# Side-chain swaps in a nanobody against an Enterococcus XRE family regulator

Target sequence: MDKGVADIVKIKQVLKQESVKSLVEGTGLSKSTISSLKSGTRKVEKLNLSAAIKLTEYSDQVFRPIIEIWGEKPKK

Starting nanobody (VHH) sequence: EVQLLESGGGLVQPGGSLRLSCAASGFTLSDYFMSWVRQAPGKGPEWVSGIREGGGPTVYADSVKGRFTISRDNSKNTLYLQMNSLRAEDTAVYYCARFEFDRGSGRWVPDYRGQGTLVTVSS

Predicted complex (target, then binder):
Amino acid sequence: MDKGVADIVKIKQVLKQESVKSLVEGTGLSKSTISSLKSGTRKVEKLNLSAAIKLTEYSDQVFRPIIEIWGEKPKK
Amino acid sequence: EVQLLESGGGLVQPGGSLRLSCAASGFTLSDYFMSWVRQAPGKGPEWVSGIREGGGPTVYADSVKGRFTISRDNSKNTLYLQMNSLRAEDTAVYYCARFEFDRGSGRWVPDYRGQGTLVTVSS
């Protein structure tokens, strides 16, 4: 199945979880693009589709789930 | 009705090995992110390992990486945890758990778990 999907939730997660170096190496996007996304100067919602797909695919590849364990409740 | 039944726990010496099993019913294992979570006496739960839905890529906590292997057998709807090079700090009740992705929080949240199986690593 082709994974031509862009997922903003996954993109925002992987930008927080992974280093600039890891993201550049894993997506092929430029260092300046990655750095501006992490800092917030460039909005994830305004990414071209190709970049968004690359980031989504990388998020799935490195898959670092944020796990909620029983006995914990999400804060409001 | 969803059920998860763990088995295979027991007493083992340090350096030893055990394989845990989790028989699932009421759902198809490969449709979900399935995990093992352990809880040592007097401590909070600790996520150990998970296997993704579909193709089944695996992830591990740093504390078990290289020693534990999660797997599943889709024909038996059974999840496994192979534990090698066991240490005293691996002593815990091990739970098989089913997780769902909560898009609102971005977190994987457990919705079902079994009764647990006790692993004791002691000389």
């Amino acid at each position: 199945m082709d994974k031509g999907v862009a997922d903003i939730v996954k993109i925002k997660q992987v930008l927080k979880q992974e280093s600039v170096k890891s993201l550049v190496e894993g997506t092929g996007l430029s260092k300046s693009t990655i750095s501006s996304l992490k800092s917030g100067t460039r909005k994830v919602e305004k990414l071209n589709l190709s970049a968004a797909i690359k980031l989504t695919e990388y998020s799935d590849q490195v898959f670092r789930p944020i796990i909620e364990i029983w006995g914990e409740k999400p804060k409001k | 009705e969803v059920q998860l039944l763990e088995s295979g726990g027991g007493l083992v010496q340090p350096g030893g090995s055990l394989r845990l099993s989790c028989a699932a019913s009421g759902f198809t294992l490969s449709d979900y992110f399935m995990s093992w979570v352990r809880q040592a006496p007097g401590k909070g739960p600790e996520w150990v390992s998970g296997i993704r839905e579909g193709g089944g890529p695996t992830v591990y906590a740093d504390s078990v990486k290289g020693r534990f292997t999660i797997s599943r057998d889709n024909s038996k709807n059974t999840l496994y945890l192979q534990m090698n090079s066991l240490r005293a700090e691996d002593t815990a009740v091990y739970y098989c758990a089913r997780f769902e992705f909560d898009r609102g929080s971005g977190r994987w949240v457990p919705d079902y778990r079994g009764q647990g199986t006790l692993v004791t690593v002691s000389s």

The target is an XRE family transcriptional regulator from Enterococcus, or possibly one domain of it. The site combines a largely hydrophobic loop, F63 to W70, with a more polar, mostly helical surface that includes D7, K10, Q13 and D60. In the starting model, the nanobody's CDR3 pairs backbone to backbone with the loop, its framework covers target I67, I69 and W70, and its CDR2 lies against target D60 and F63.

Residues are numbered sequentially along each chain, without an antibody numbering scheme. All structures and binding effects are computed, and would need to be confirmed by experiment. Each candidate carries one nanobody swap and is compared with the working design, the best sequence up to that point.

## W108Y

W108 in CDR3 rests against target F63 and P65, while its main chain hydrogen bonds with that of target I66 and E68. With tyrosine here, predicted affinity increases, and the swap enters the working design. Y108 keeps these contacts and adds a hydrogen bond to target Q13. A phenol probably suits this border between surfaces, offering a ring to the hydrophobic loop and a hydroxyl to the helix.

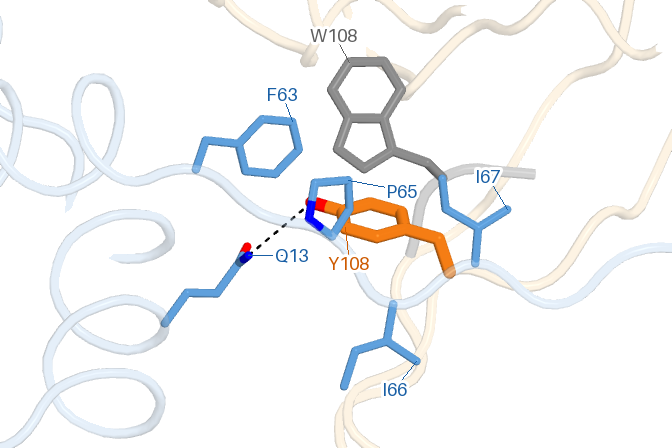
W108Y beside target Q13, F63, P65, I66 and I67, with the old side chain in gray, the new one in orange and target residues in blue. Throughout, dashed lines are the polar contacts of just the one model drawn; the discussion ignores those that don't recur across predictions.

## Y108D

Aspartate replaces the tyrosine that contacts target Q13, F63 and P65. This candidate is predicted to bind far worse, so Y108 stays. No reliable bound arrangement emerges. A short, charged side chain presumably cannot cover F63 and P65 as either aromatic ring does, and is costly to bury there.

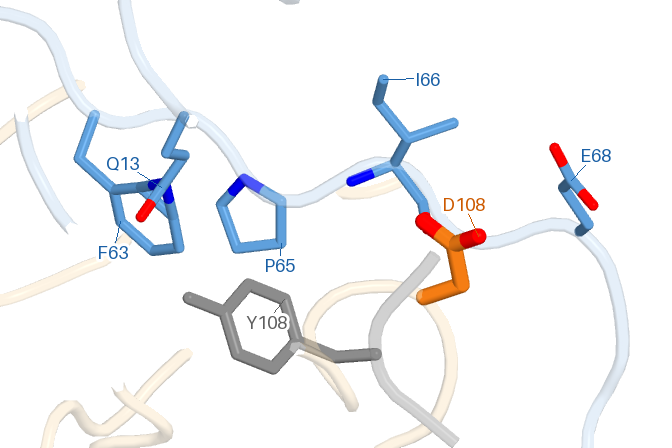
Y108D with target Q13, F63, P65, I66 and E68.

## R52F

R52 in CDR2 forms a salt bridge with target D60, hydrogen bonds to the side chain and backbone of S59, and lies against F63 and the like-charged K10. Phenylalanine is computed to be strongly unfavorable and is not retained. The complex cannot be modelled with confidence. The ring removes a possible repulsion from K10, but the polar bonds it cannot make likely matter more.

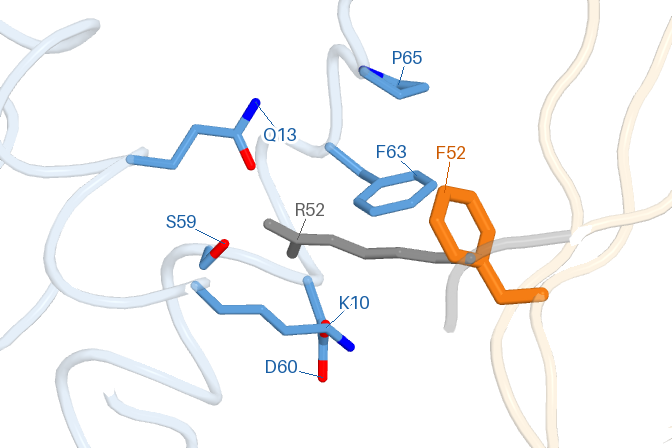
R52F among target K10, Q13, S59, D60, F63 and P65.

## R52N

The same arginine, bonded to target S59 and D60, is exchanged for a small polar residue, asparagine. Predicted affinity decreases sharply, and R52 remains. The nanobody's placement is too uncertain to assign contacts. Asparagine can donate hydrogen bonds, but it is neutral and probably too short to reach arginine's partners.

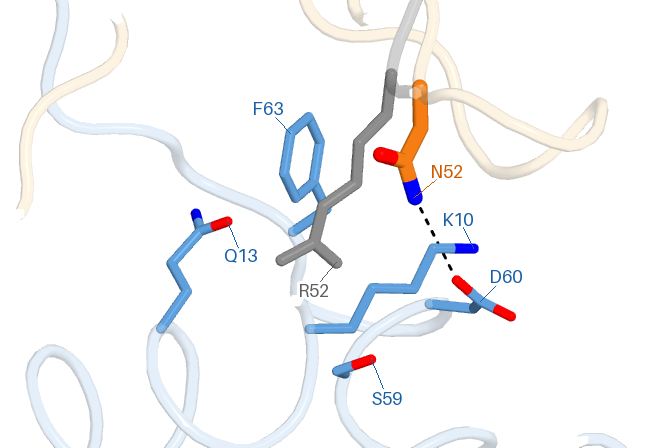
R52N with target K10, Q13, S59, D60 and F63.

## R103P

R103 in CDR3 pairs with target D7 in the starting model, but in the working design its contact is a main-chain hydrogen bond to target K16. Proline is predicted to boost binding and is carried forward. P103 makes the same bond, so the contacts do not explain the gain. One possibility is that proline's restricted backbone holds CDR3 closer to its bound shape.

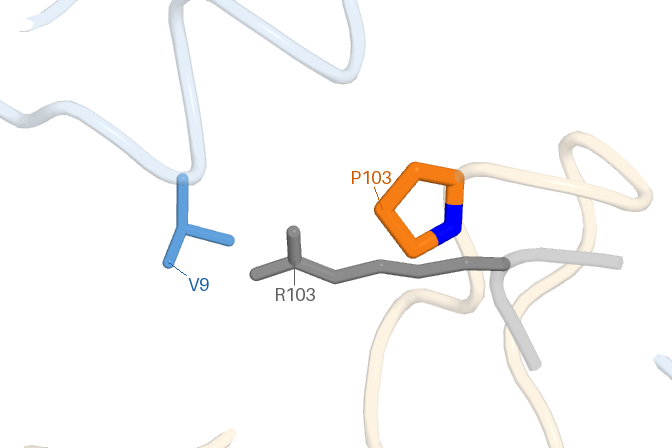
R103P near target V9.

## G54R

G54 in CDR2 only grazes target K10. The swap to arginine is computed to be favorable, and this candidate becomes the working design. R54 forms a salt bridge with target D7, and its backbone hydrogen bonds to K10. The benefit plausibly comes from a long, positive side chain reaching an acidic group that glycine cannot engage.

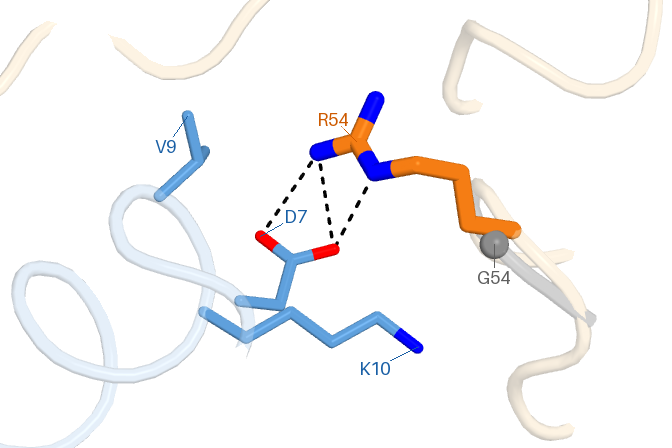
G54R beside target D7, V9 and K10.

## R52L

Leucine takes the place of R52, which now hydrogen bonds to target Q13 in addition to its contacts with K10, S59, D60 and F63. The swap is predicted to diminish binding greatly and is set aside. The model settles on no dependable complex. Leucine resembles the hydrocarbon stem of arginine, which suggests that the stem is insufficient without its charged tip.

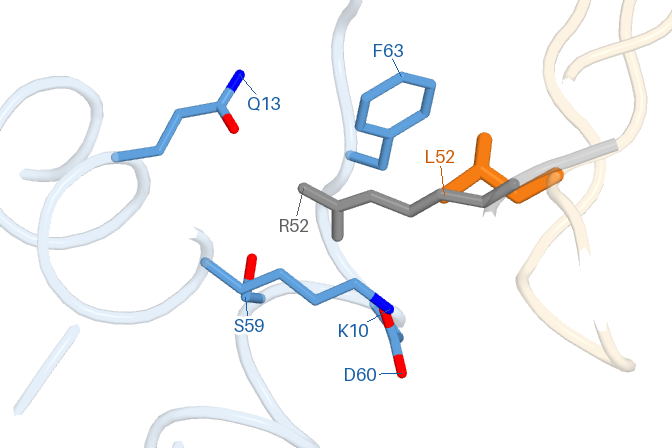
R52L among target K10, Q13, S59, D60 and F63.

## G104W

G104 in CDR3 hydrogen bonds through its backbone to target K16. With tryptophan in its place, predicted affinity is essentially unchanged, and the working design keeps glycine. W104 preserves the backbone bond and adds no contact. Its large ring apparently has no target surface within reach.

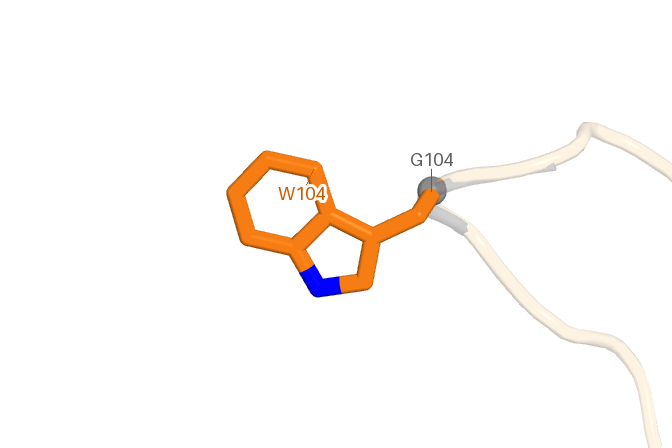
G104W, with no target residue close enough to be drawn.

## F99L

F99 in CDR3 sits against target I67. The leucine candidate is predicted to bind much worse and is dropped. L99 makes only marginal contact with I67. Elsewhere, nanobody V59 loses its contact with target P65 and nanobody F101 leaves target V9 and K12, although Y108 regains a hydrogen bond to target Q13 that has lapsed in the working design. The bulk of phenylalanine may both fill the space at I67 and support the surrounding interface.

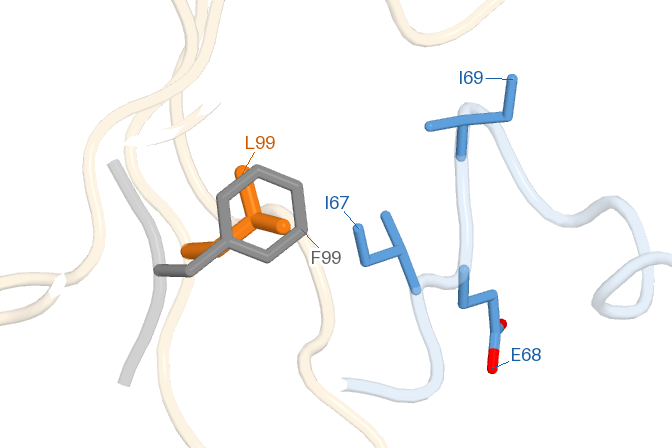
F99L beside target I67, E68 and I69.

## G106R

G106 in CDR3 lightly brushes target K16 and I66. Arginine here causes a large decrease in predicted affinity, so glycine stays. R106 makes only glancing contacts with target K16, Q17 and I66. Nanobody Y108 gains the hydrogen bond to target Q13, but F101 separates from target V9 and K12, and P103 loses its bond to target K16. The loop may need glycine's backbone freedom, or the added positive charge may be poorly tolerated near K16.

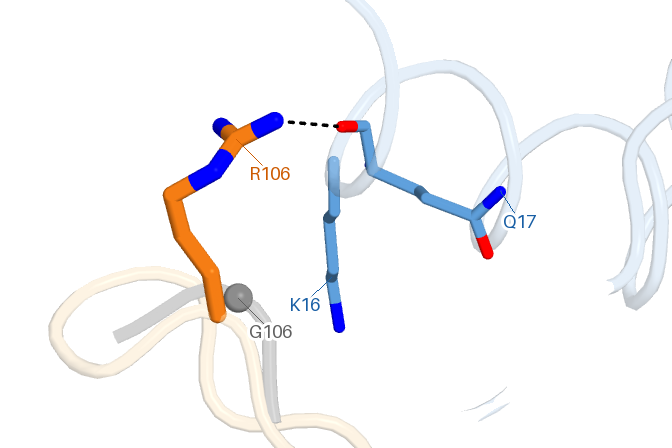
G106R near target K16 and Q17, with the previous nanobody superimposed on the new pose.

## G104N

Asparagine is substituted for G104, whose main chain bonds to target K16. The swap is computed to be roughly neutral and is not adopted. N104 loses that hydrogen bond and only skims K16. Together with the tryptophan result, this suggests that neither the side chain nor the backbone bond at this position contributes much.

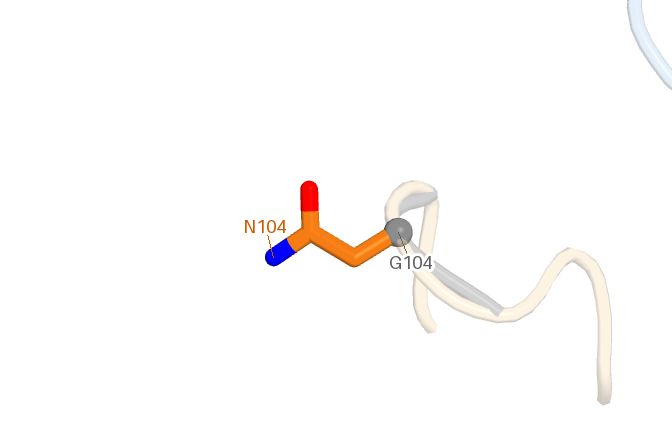
G104N, with no target residue near enough to appear.

## P57K

P57 in CDR2 lies against target D60 and F63. With lysine, the nanobody is predicted to bind about as well, and proline is retained. K57 touches the same residues but forms no salt bridge with D60. A positive charge near an acid seems to add little unless the groups actually pair, and D60 already has a partner in nanobody R52.

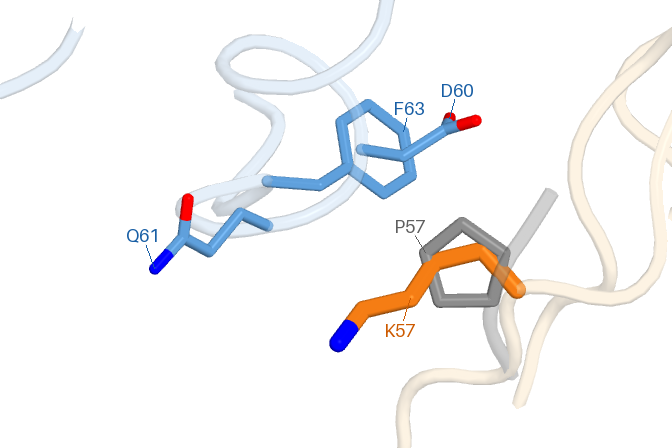
P57K beside target D60, Q61 and F63.

## E53D

E53 in CDR2 uses its backbone to hydrogen bond with target K10. Shortening it to aspartate is predicted to diminish binding, so glutamate remains. D53 keeps both the bond and the charge, leaving the loss unexplained by contacts. A carboxylate closer to the main chain might alter the preferred shape of CDR2.

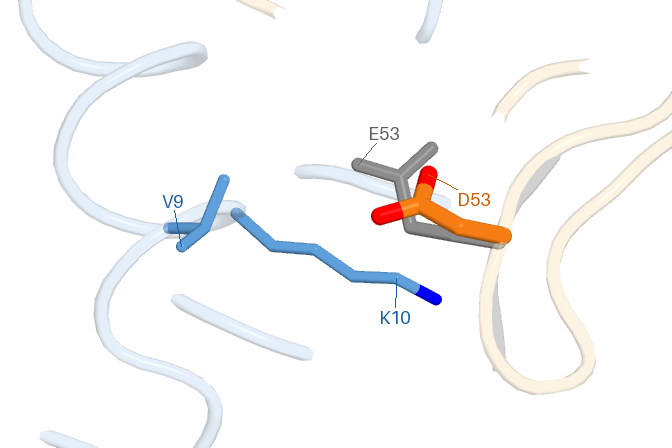
E53D near target V9 and K10.

## R52G

Glycine removes the R52 side chain that engages target K10, Q13, S59, D60 and F63. The swap is computed to be highly unfavorable and is discarded. G52 has no persistent contact with the target. In CDR3, F101 also loses target V9 and K12, and G104 loses its bond to target K16. These distant changes suggest that R52 helps seat the nanobody as a whole against the helical surface.

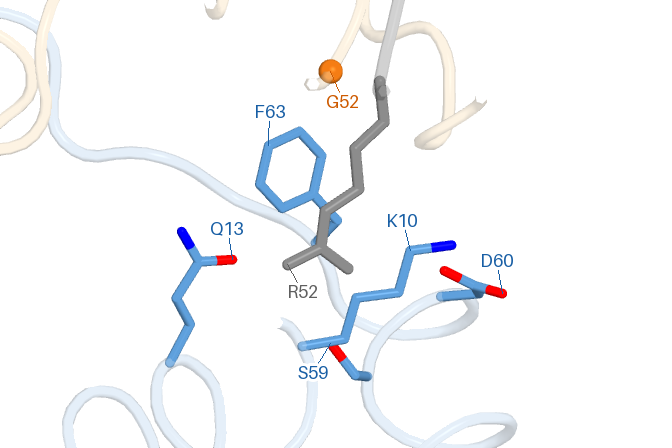
R52G with target K10, Q13, S59, D60 and F63.

## V59I

V59 in CDR2 makes hydrophobic contact with target F63 and P65. Isoleucine leaves predicted affinity about where it was, and the working design keeps valine. I59 meets the same residues, so there appears to be room for an extra carbon but little more surface to cover.

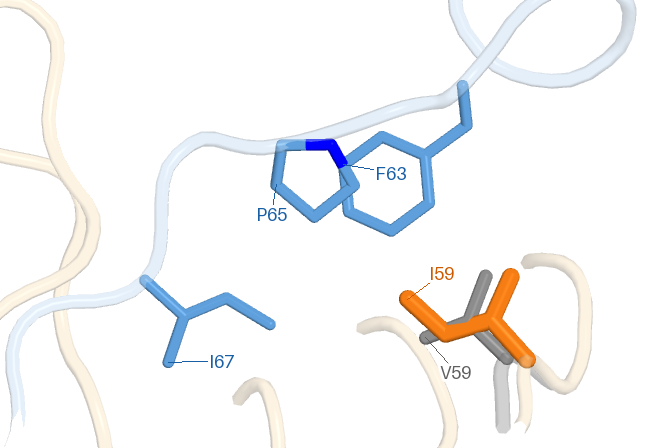
V59I beside target F63, P65 and I67.

## R52Q

Glutamine, a fairly long but neutral residue, replaces the arginine that bonds to target Q13, S59 and D60. Predicted affinity decreases steeply, and R52 is kept. Q52 still rests on target K10 and F63 but makes none of the polar bonds. Nanobody R54 also loses its backbone bond to target K10, and F101 its contact with target K12. As with the other swaps here, the likely cause is the loss of arginine's combined reach, charge and hydrogen bonding.

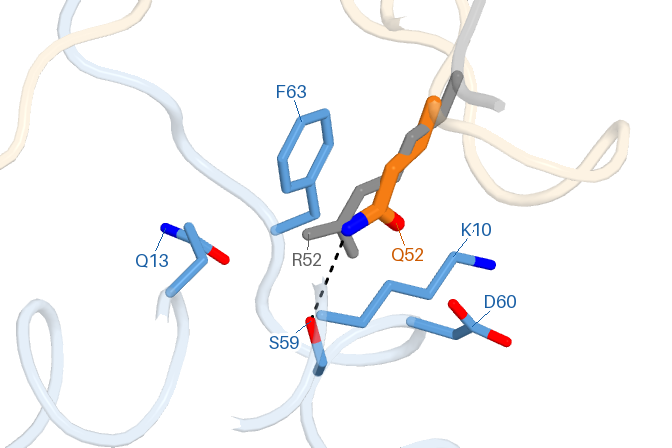
R52Q among target K10, Q13, S59, D60 and F63.

## R107T

R107 in CDR3 leans on target I66 and hydrogen bonds to the backbone of target K75. Threonine is predicted to have little effect on binding and is not carried forward. T107 contacts target I66, E68 and P74, while the bond to K75 disappears, as does the one from nanobody G104 to target K16. The new packing may offset the lost hydrogen bonds.

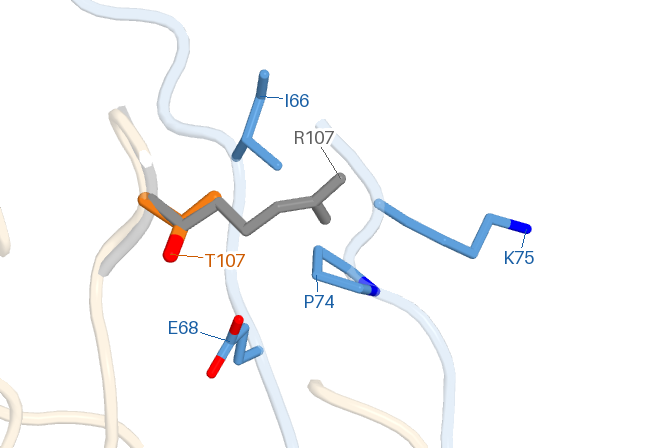
R107T with target I66, E68, P74 and K75.

## The design with G54R, R103P and W108Y

The best design of the series combines G54R, R103P and W108Y. It is predicted to bind far better than the starting nanobody, and its interface is modelled with confidence.

Final sequence: EVQLLESGGGLVQPGGSLRLSCAASGFTLSDYFMSWVRQAPGKGPEWVSGIRERGGPTVYADSVKGRFTISRDNSKNTLYLQMNSLRAEDTAVYYCARFEFDPGSGRYVPDYRGQGTLVTVSS

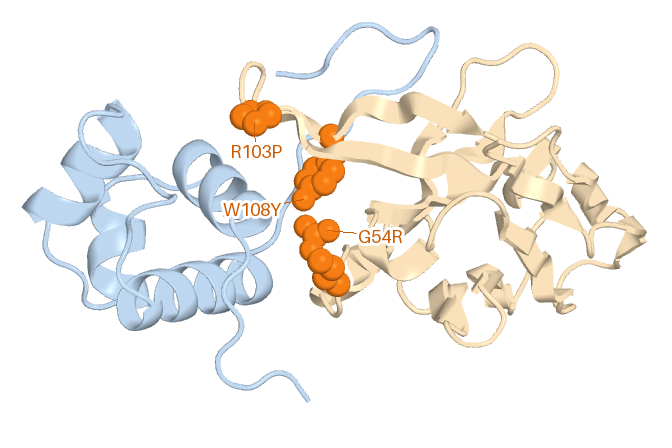
The whole final complex, with the target in pale blue, the nanobody in pale orange and the side chains of R54, P103 and Y108 as orange spheres.

## What the predictions favor against this target

Along the target's loop, the predictions favor broad hydrophobic coverage together with backbone pairing. Nanobody F33, V59 and Y108 cover target F63 and P65, W47 and F99 meet target I67, and V37, P45, Y95, A97, P110 and R113 surround target W70. Position 108, whose main chain pairs with target I66 and E68, does best with tyrosine among the residues tried. Position 99 favors phenylalanine over the smaller leucine.

On the polar surface, the predictions favor arginines that reach the target's acids. Nanobody R52 pairs with target D60 and bonds to Q13 and S59, while R54 pairs with target D7. Between them, glutamate is preferred to aspartate at 53. In CDR3, F101 lies along the target helix from V9 to K16, possibly helped by proline at 103 and glycine at 106.

The changes to avoid are replacing R52, shortening E53, shrinking F99, and placing arginine at 106 or aspartate at 108. Positions 57, 59, 104 and 107 tolerate the swaps tried, with no clear gain in predicted affinity.